# Mutating a minibinder against a halobacterial DUF7344 protein

The target was a DUF7344 domain-containing protein from Halobacteria, and the sequence used may represent one domain of it.

Target sequence: MESDEHVSVDDIFEGLSHNRRRLALQYFKQYENPIELDDLAERIARWEQTPTAVPAEVEVEAVRTALHRTHLPKLDELGFIEYQSEREAILTNNARITAAMENAIIVVGFLYDEPAGDDD

Starting minibinder, 90 residues: GKEKVAEKIAELVKRQLSHAAPFIFPEKYEIILEIIDEVVALFVFEGKTIEEVLERLEELYYGNGFDSAALFKELARIVRNALIRALKNQ

Co-folded model of the target and the binder:
């Protein structure tokens, strides 16, 4: 078995290419397994608006549907979670999640690094 | 004056940080912007050294519940470079 902590660059950016997936991954770092779909959906809906607003039920339902049908299956495929869709429960691989997020920041920082002006 | 200098330095830091914005929660991003304003003010209005500013940056960053070492290193690099540039332009 390949190590779960070794995430390819393509998988890192595929997983992180959507705001709802980034918010989900941040949620997973804060909460213990197993994570319930409904709890995740409510928190993401709140974060998408303002931190203090209570999201409308229709917005929570829209997030829930997108998580269930699209985002959680994607994160599962990439190895960040095990999504138990019948139970609507999520088991997270926090080592892999952390590695991916840290490496993405490093890569982006490298790509946008300007030479310091102190040599000019 | 000093207010324009502080605004220009903070704007440079925030512009340079924009490449990391997609990897930060929106509500936590505003906290980073506030931290930047505070530490730039230490440099401009209180005359703190770059190292003193970076020490305060670290305190504010981790004290506000951030936990990414990679993000902190990138933020610290950007702040340091902006302050070095500011000293060269004086």
């Amino acid at each position: 078995m390949e190590s779960d902590e070794h995430v390819s660059v393509d998988d890192i950016f595929e997983g992180l290419s959507h705001n709802r997936r980034r918010l989900a991954l941040q949620y997973f770092k804060q909460y213990e397994n197993p994570i319930e779909l409904d709890d995740l959906a409510e928190r993401i809906a709140r974060w998408e608006q303002t931190p203090t607003a209570v999201p409308a039920e229709v917005e929570v339902e829209a997030v829930r549907t997108a998580l269930h049908r699209t985002h959680l299956p994607k994160l599962d495929e990439l190895g960040f979670i095990e999504y138990q869709s019948e139970r609507e429960a999520i088991l997270t691989n926090n080592a892999r999640i952390t590695a991916a997020m840290e490496n993405a920041i490093i890569v982006v920082g490298f790509l946008y690094d300007e030479p310091a002006g102190d040599d000019d | 004056g000093k207010e324009k200098v502080a605004e220009k330095i903070a704007e440079l830091v925030k512009r340079q940080l924009s490449h990391a914005a997609p990897f930060i929660f929106p509500e936590k991003y505003e906290i980073i912007l506030e931290i930047i304003d505070e530490v730039v003010a230490l440099f401009v209005f209180e005359g703190k050294t770059i190292e003193e500013v970076l020490e305060r940056l670290e305190e504010l960053y981790y004290g506000n519940g951030f936990d990414s070492a990679a993000l902190f290193k990138e933020l610290a690099r950007i702040v340091r470079n902006a302050l070095i540039r500011a000293l060269k332009n004086q």

The site was largely helical. It included target residues R22, Q26 and W47, a stretch from M101 to Y112, and the acidic loop that follows. All structures were modeled, so every effect on binding should be read as a prediction rather than a measurement.

Each round mutated the parent, meaning the best design so far, and was judged against it. Mutations always refer to the binder, and only a variant that improved on the parent replaced it.

Round 1. N81L exchanged a polar amide in helix 4 for a hydrophobic side chain. The starting design could not be placed reliably on the target, so its residues had no assignable contacts. The predicted effect was negative. The variant also lacked a dependable placement, leaving the cause unknown.

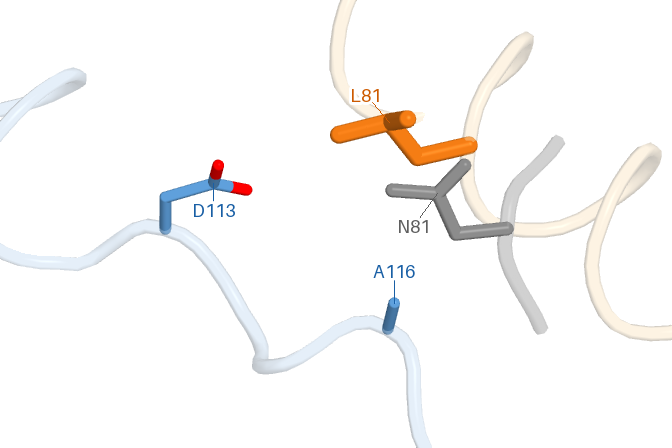
N81L is shown with target D113 and A116, with the old side chain gray, the new one orange and target residues blue. Only one of the repeated predictions is pictured each time, with dashes for its possible hydrogen bonds; the text counts only contacts that most of the models share.

Round 2. F25A/A70T removed an aromatic ring from a loop and put a branched side chain in helix 4. Predicted binding was weaker. With the binding geometry still uncertain, neither mutation could be singled out.

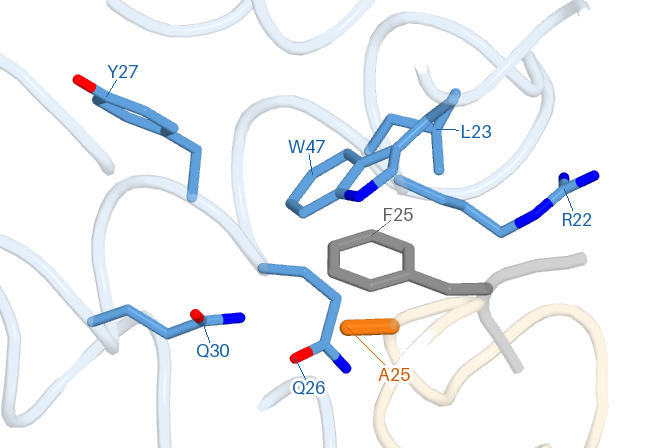
F25A is shown with target R22, L23, Q26, Y27, Q30 and W47.

Round 3. F23T/A69M made another loop phenylalanine small and polar, and lengthened a side chain in helix 4. The calculation disfavored the pair and gave no trustworthy interface to explain why.

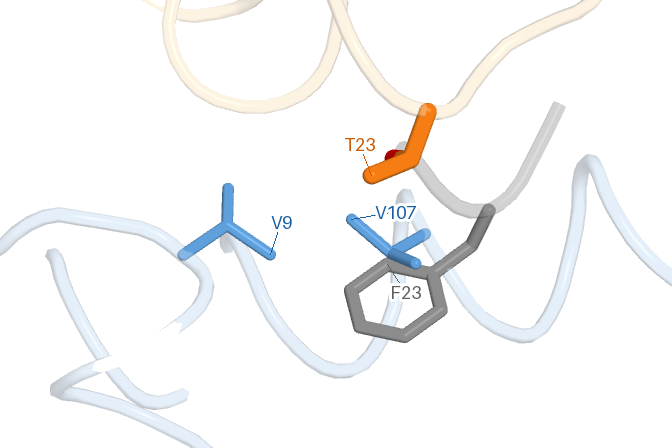
F23T is shown with target V9 and V107, with the old binder superimposed on the new pose.

Round 4. E74N replaced an acid in helix 4 with a shorter, neutral amide. This was expected to hurt binding. Once again, the modeled complex was too uncertain to suggest a reason.

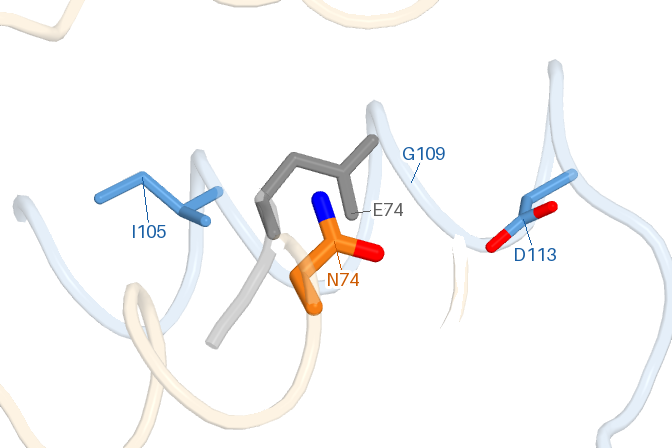
E74N is shown with target I105, G109 and D113.

Round 5. F23L/E27I put aliphatic side chains in place of a loop phenylalanine and a helix 2 glutamate. The pair was predicted to diminish binding. No clear binding mode emerged, and the starting design remained the parent.

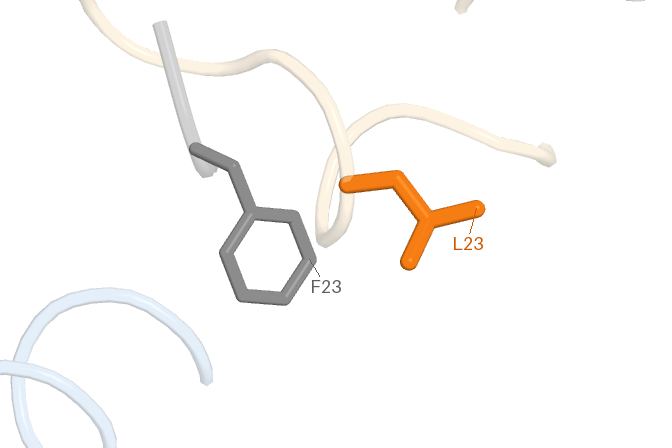
F23L is shown with the old binder superimposed on the new pose and no target residue near enough to draw.

Round 6. E27D shortened the helix 2 glutamate, whose contacts were undefined, by one methylene group while keeping its charge. Predicted binding was far stronger, and the variant became the parent. The binder now had a defined position, in which its D27 formed a salt bridge with target R43 and both touched and hydrogen-bonded to target W47. The shorter side chain may have fitted this surface better, since charge alone could not account for the difference.

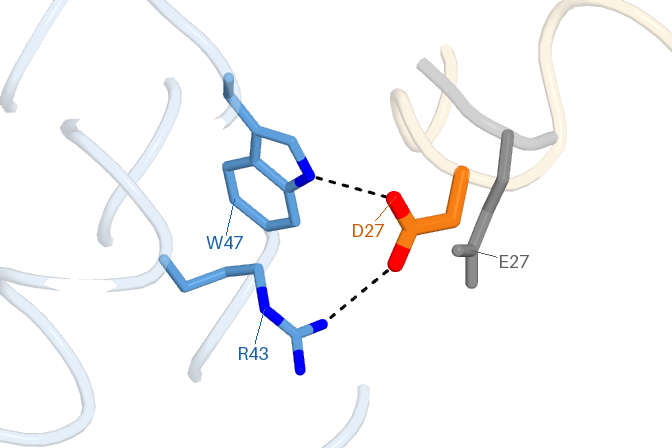
E27D is shown with target R43 and W47, with the old binder superimposed on the new pose.

Round 7. R15E reversed the charge of a helix 1 residue that had no persistent contact with the target. The predicted effect was strongly negative, and the binder lost its defined placement. No direct contact explained this, although repulsion from the acidic target was one possibility.

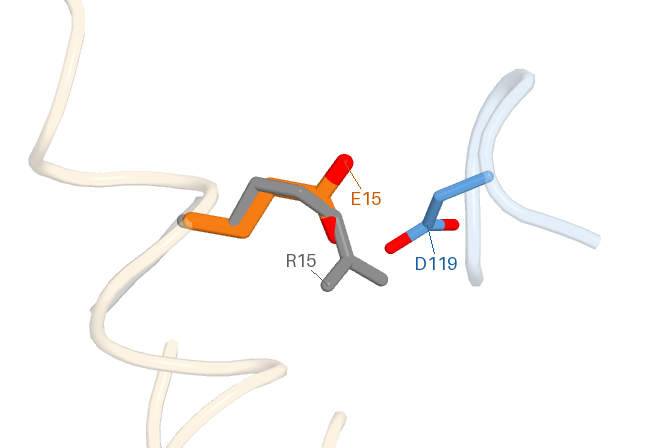
R15E is shown with target D119, with the variant overlaid on the parent's pose.

Round 8. R85A truncated a helix 4 arginine that formed a salt bridge with target D119. The calculation strongly disfavored it, and the variant could not be positioned reliably. Alanine has neither the reach nor the charge to pair with aspartate, so the mutation probably removed an anchor to the target's acidic loop.

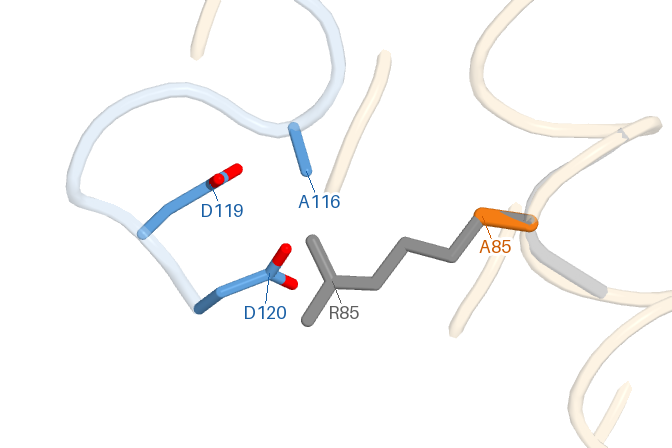
R85A is shown with target A116, D119 and D120, with the variant overlaid on the parent's pose.

Round 9. F25L changed a loop phenylalanine that rested against target Q26, Q30 and W47. Predicted binding was essentially unchanged, so the parent stayed. Leucine still reached target Q26 and W47, suggesting that the ring was dispensable. Elsewhere, binder P22 gained a backbone hydrogen bond to target R22, while the losses included the salt bridge from binder D27 to target R43.

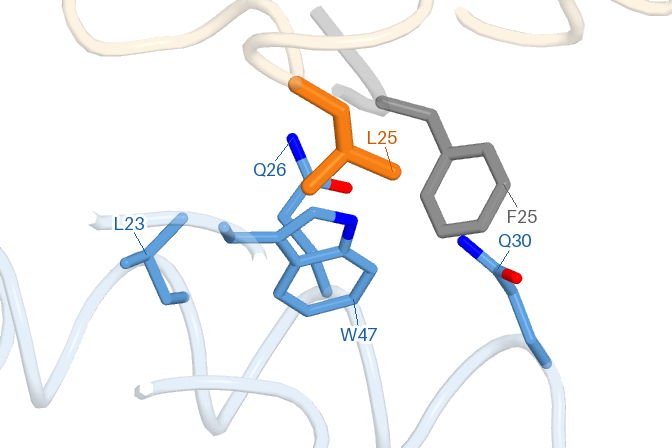
F25L is shown with target L23, Q26, Q30 and W47.

Round 10. A20F placed a large aromatic ring in helix 1, where alanine had made no lasting target contact. It was predicted to boost binding and joined E27D in the parent. The ring lay against target I105, V108 and G109, and binder F23 gained contact with target M101. Phenylalanine likely covered a hydrophobic patch beyond alanine's reach, with the target's glycine leaving room for it.

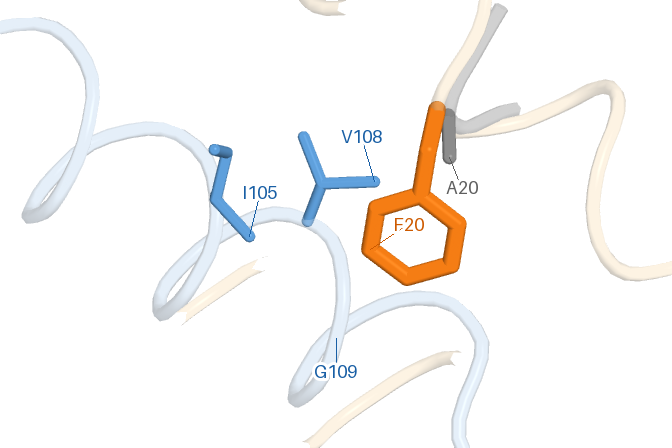
A20F is shown with target I105, V108 and G109.

Round 11. A70V/N81R altered helix 4. Binder A70 had nestled against target E102 and I105, with a backbone hydrogen bond to the former, while binder N81 had no regular partner. Predicted binding was much weaker. Valine touched target I105 and I106 but lost the hydrogen bond, and arginine formed a salt bridge with target D113 and a hydrogen bond to the backbone of target E114. Binder helix 2 also lost contacts with target R43 and W47. Either larger side chain might have shifted the binder, at a cost that the new salt bridge did not repay.

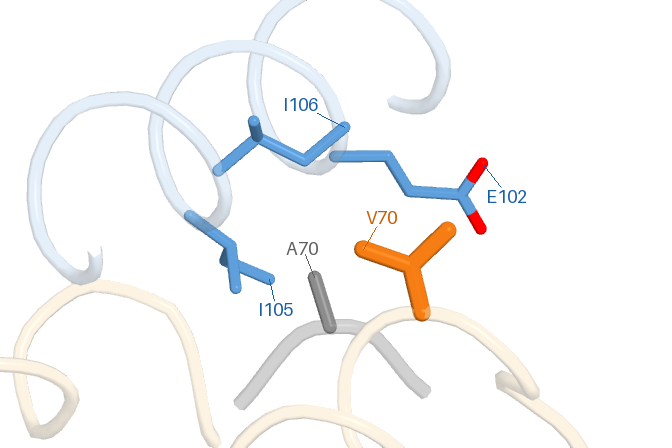
A70V is shown with target E102, I105 and I106.

Round 12. F20Y added a hydroxyl to the ring covering target I105, V108 and G109. The predicted effect was negative. Tyrosine touched the same residues, so the contacts did not explain the result, but placing a polar group on a nonpolar patch may have carried a desolvation cost.

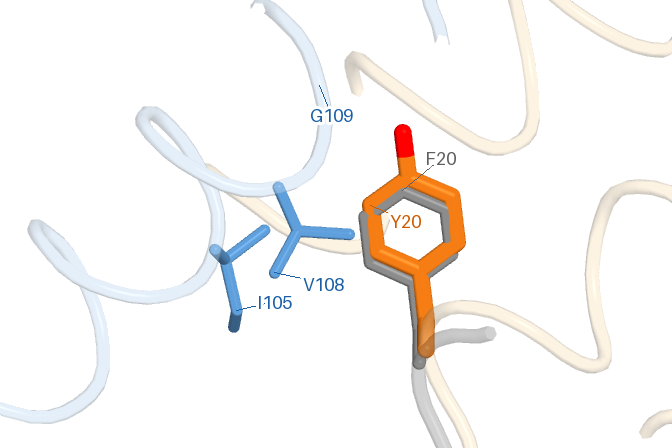
F20Y is shown with target I105, V108 and G109.

Round 13. D27S/I84L replaced the aspartate that engaged target R43 and W47, along with a helix 4 isoleucine lacking any stable target contact. The pair was expected to hurt binding. Neither new residue held a contact, and binder P26 left target W47, although binder P22 gained a backbone hydrogen bond to target R22. A looser hold around the tryptophan was a plausible cause, but the mutations were not tested separately.

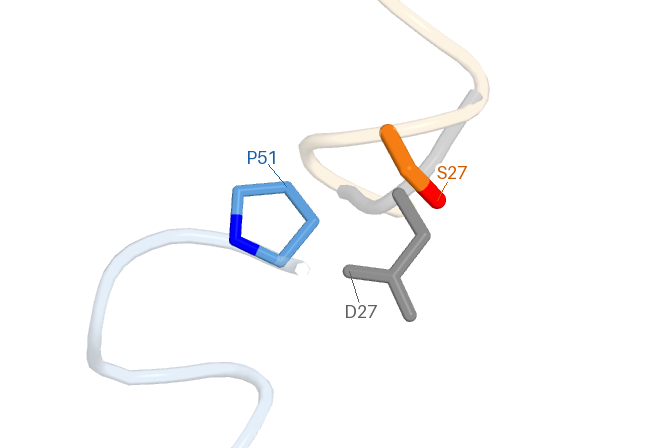
D27S is shown with target P51, with the old binder superimposed on the new pose.

Round 14. E74Q neutralized a helix 4 glutamate that only grazed target I105 and G109. The predicted effect was neutral, and the mutation was not kept. Glutamine brushed those residues and target I106, while binder N81 and I84 gained contacts in the target's acidic loop. Such light contact suggested that the charge at position 74 mattered little in this parent.

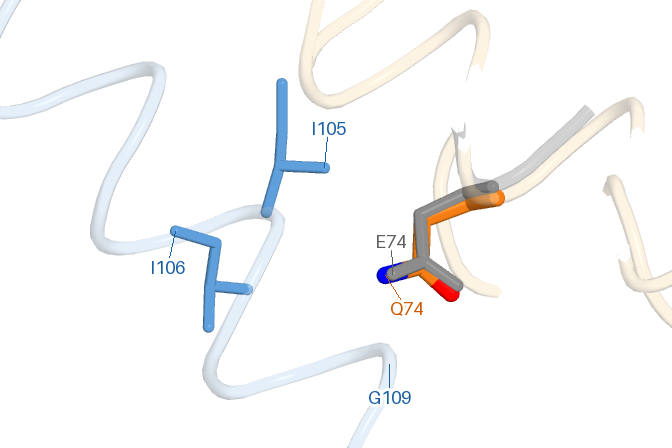
E74Q is shown with target I105, I106 and G109.

Round 15. F23R replaced a loop phenylalanine that sat among target M101, A104, I105 and V108 and made a backbone hydrogen bond to target Q26. It was predicted to diminish binding sharply. No reliable placement remained, probably because a charged guanidinium group is costly to bury among nonpolar side chains.

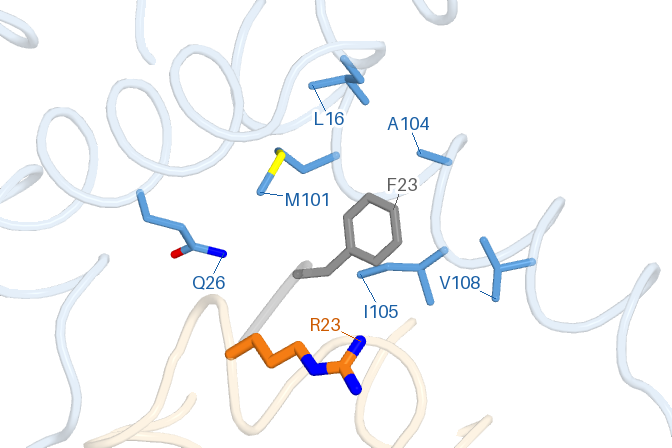
F23R is shown with target L16, Q26, M101, A104, I105 and V108, with the variant overlaid on the parent's pose.

Round 16. F23L/D27Y changed the same phenylalanine together with the aspartate beside target R43 and W47. Predicted binding stayed about level, and the parent was retained. Leucine kept the backbone hydrogen bond and touched target A104 and I105. Tyrosine gave up the aspartate's polar interactions and leaned on target W47 and P51. Nonpolar contact may have compensated for the losses, though the individual effects could not be separated.

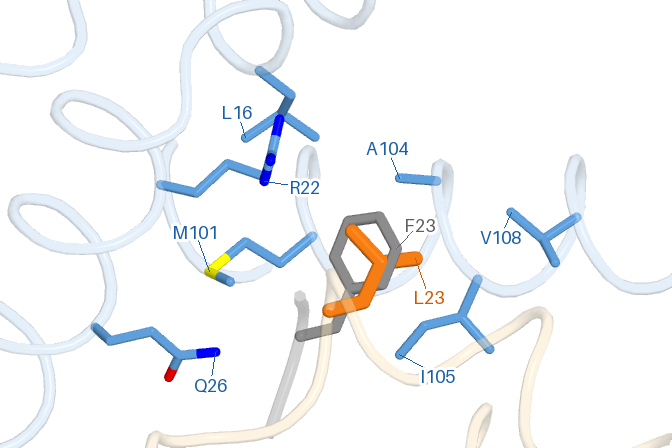
F23L is shown with target L16, R22, Q26, M101, A104, I105 and V108.

Round 17. P22D put an acid in place of a loop proline that lay against target R22. The calculation showed no clear preference, so proline stayed. Aspartate kept that contact and added a salt bridge to the arginine and a backbone hydrogen bond to target Q26. These gains may have been offset by desolvation or by the loss of proline's rigidity.

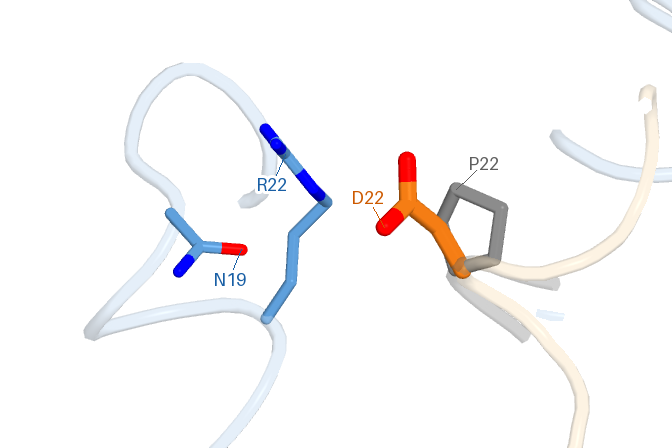
P22D is shown with target N19 and R22.

Round 18. I24E introduced a charge at a loop isoleucine that made only glancing contact with target Q26. Predicted binding was far weaker, and the binder's placement became uncertain. So slight a contact did not explain the loss. The isoleucine may instead have supported the shape of the binder loop.

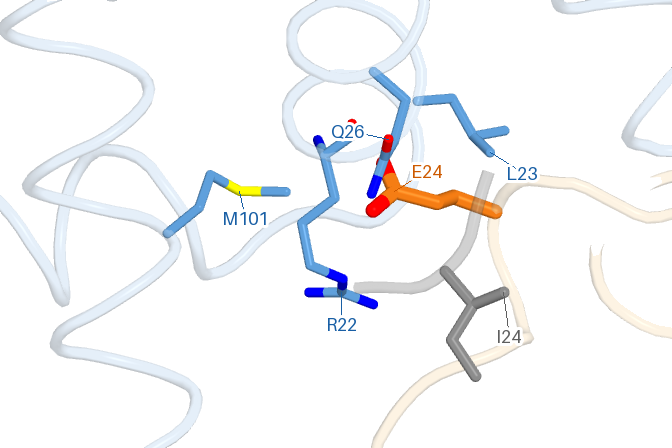
I24E is shown with target R22, L23, Q26 and M101, with the variant overlaid on the parent's pose.

Round 19. F25L/A69E changed the phenylalanine touching target Q26, Q30 and W47, and a helix 4 alanine whose backbone hydrogen-bonded to target E102. The pair was expected to help binding and was kept. Leucine retained target Q26 and W47, and glutamate made only the existing backbone bond. Binder P22 and F23 gained interactions with target R22, as did binder Q16 with target E114. Meanwhile, binder F23 left target M101, and binder D27 lost its salt bridge and hydrogen bond. The neutral result for F25L in round 9 hinted at a role for A69E, but that parent was different, and the contacts offered no clear mechanism.

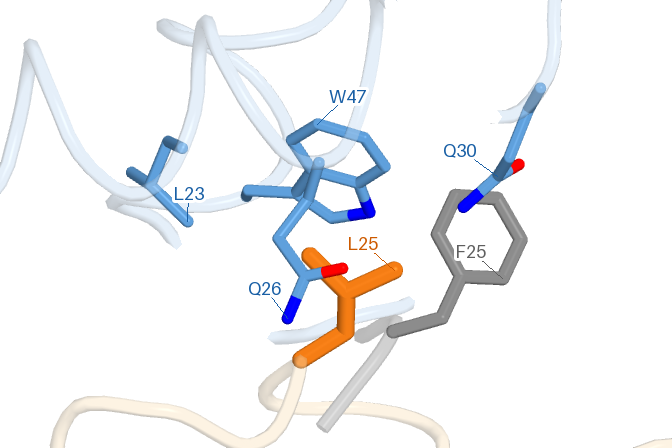
F25L is shown with target L23, Q26, Q30 and W47.

The best design overall carried A20F/F25L/E27D/A69E. Its predicted binding was far stronger than that of the starting design, and its interface was modeled with confidence.

Final sequence: GKEKVAEKIAELVKRQLSHFAPFILPDKYEIILEIIDEVVALFVFEGKTIEEVLERLEELYYGNGFDSEALFKELARIVRNALIRALKNQ

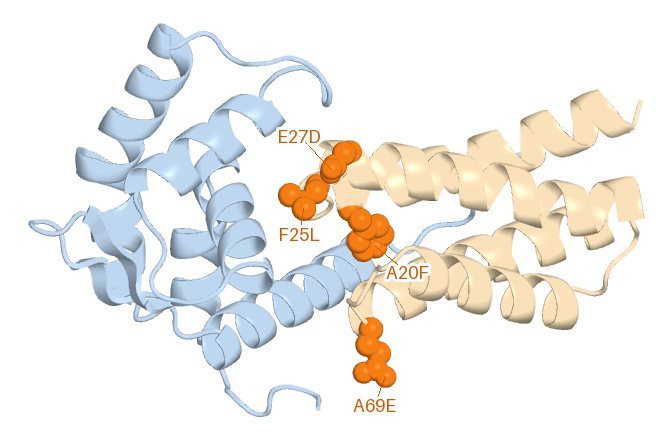
The whole final complex is shown with the target pale blue, the binder pale orange and the side chains that differ from the start as orange spheres.

Taken together, the predictions favored hydrophobic cover for target A104, I105, V108 and G109, supplied by binder positions 20 and 23. Phenylalanine was preferred to alanine or tyrosine at 20. It also suited 23, where leucine was tolerated alongside D27Y. Around target W47, the favored binder had leucine or phenylalanine at 25, next to P26. Aspartate was much preferred to glutamate at binder position 27, although its salt bridge was not essential.

Polar contacts surrounded this center in the final model. Binder S68 and the backbone at 69 and 70 held target E102, while the binder backbone at 22 and 23 bonded to target R22 and Q26. Binder Q16, R77 and R85 met target E114, D113 and D119, respectively. Of those three binder residues, only R85 was mutated, and the calculation strongly favored keeping it.

The predictions argued against arginine at binder position 23, glutamate at 15 or 24, and the bulkier A70V/N81R pair. They favored a close nonpolar fit on the target's helical surface and retained positive charge toward its acidic loop, while an extra salt bridge was no guarantee of stronger predicted binding.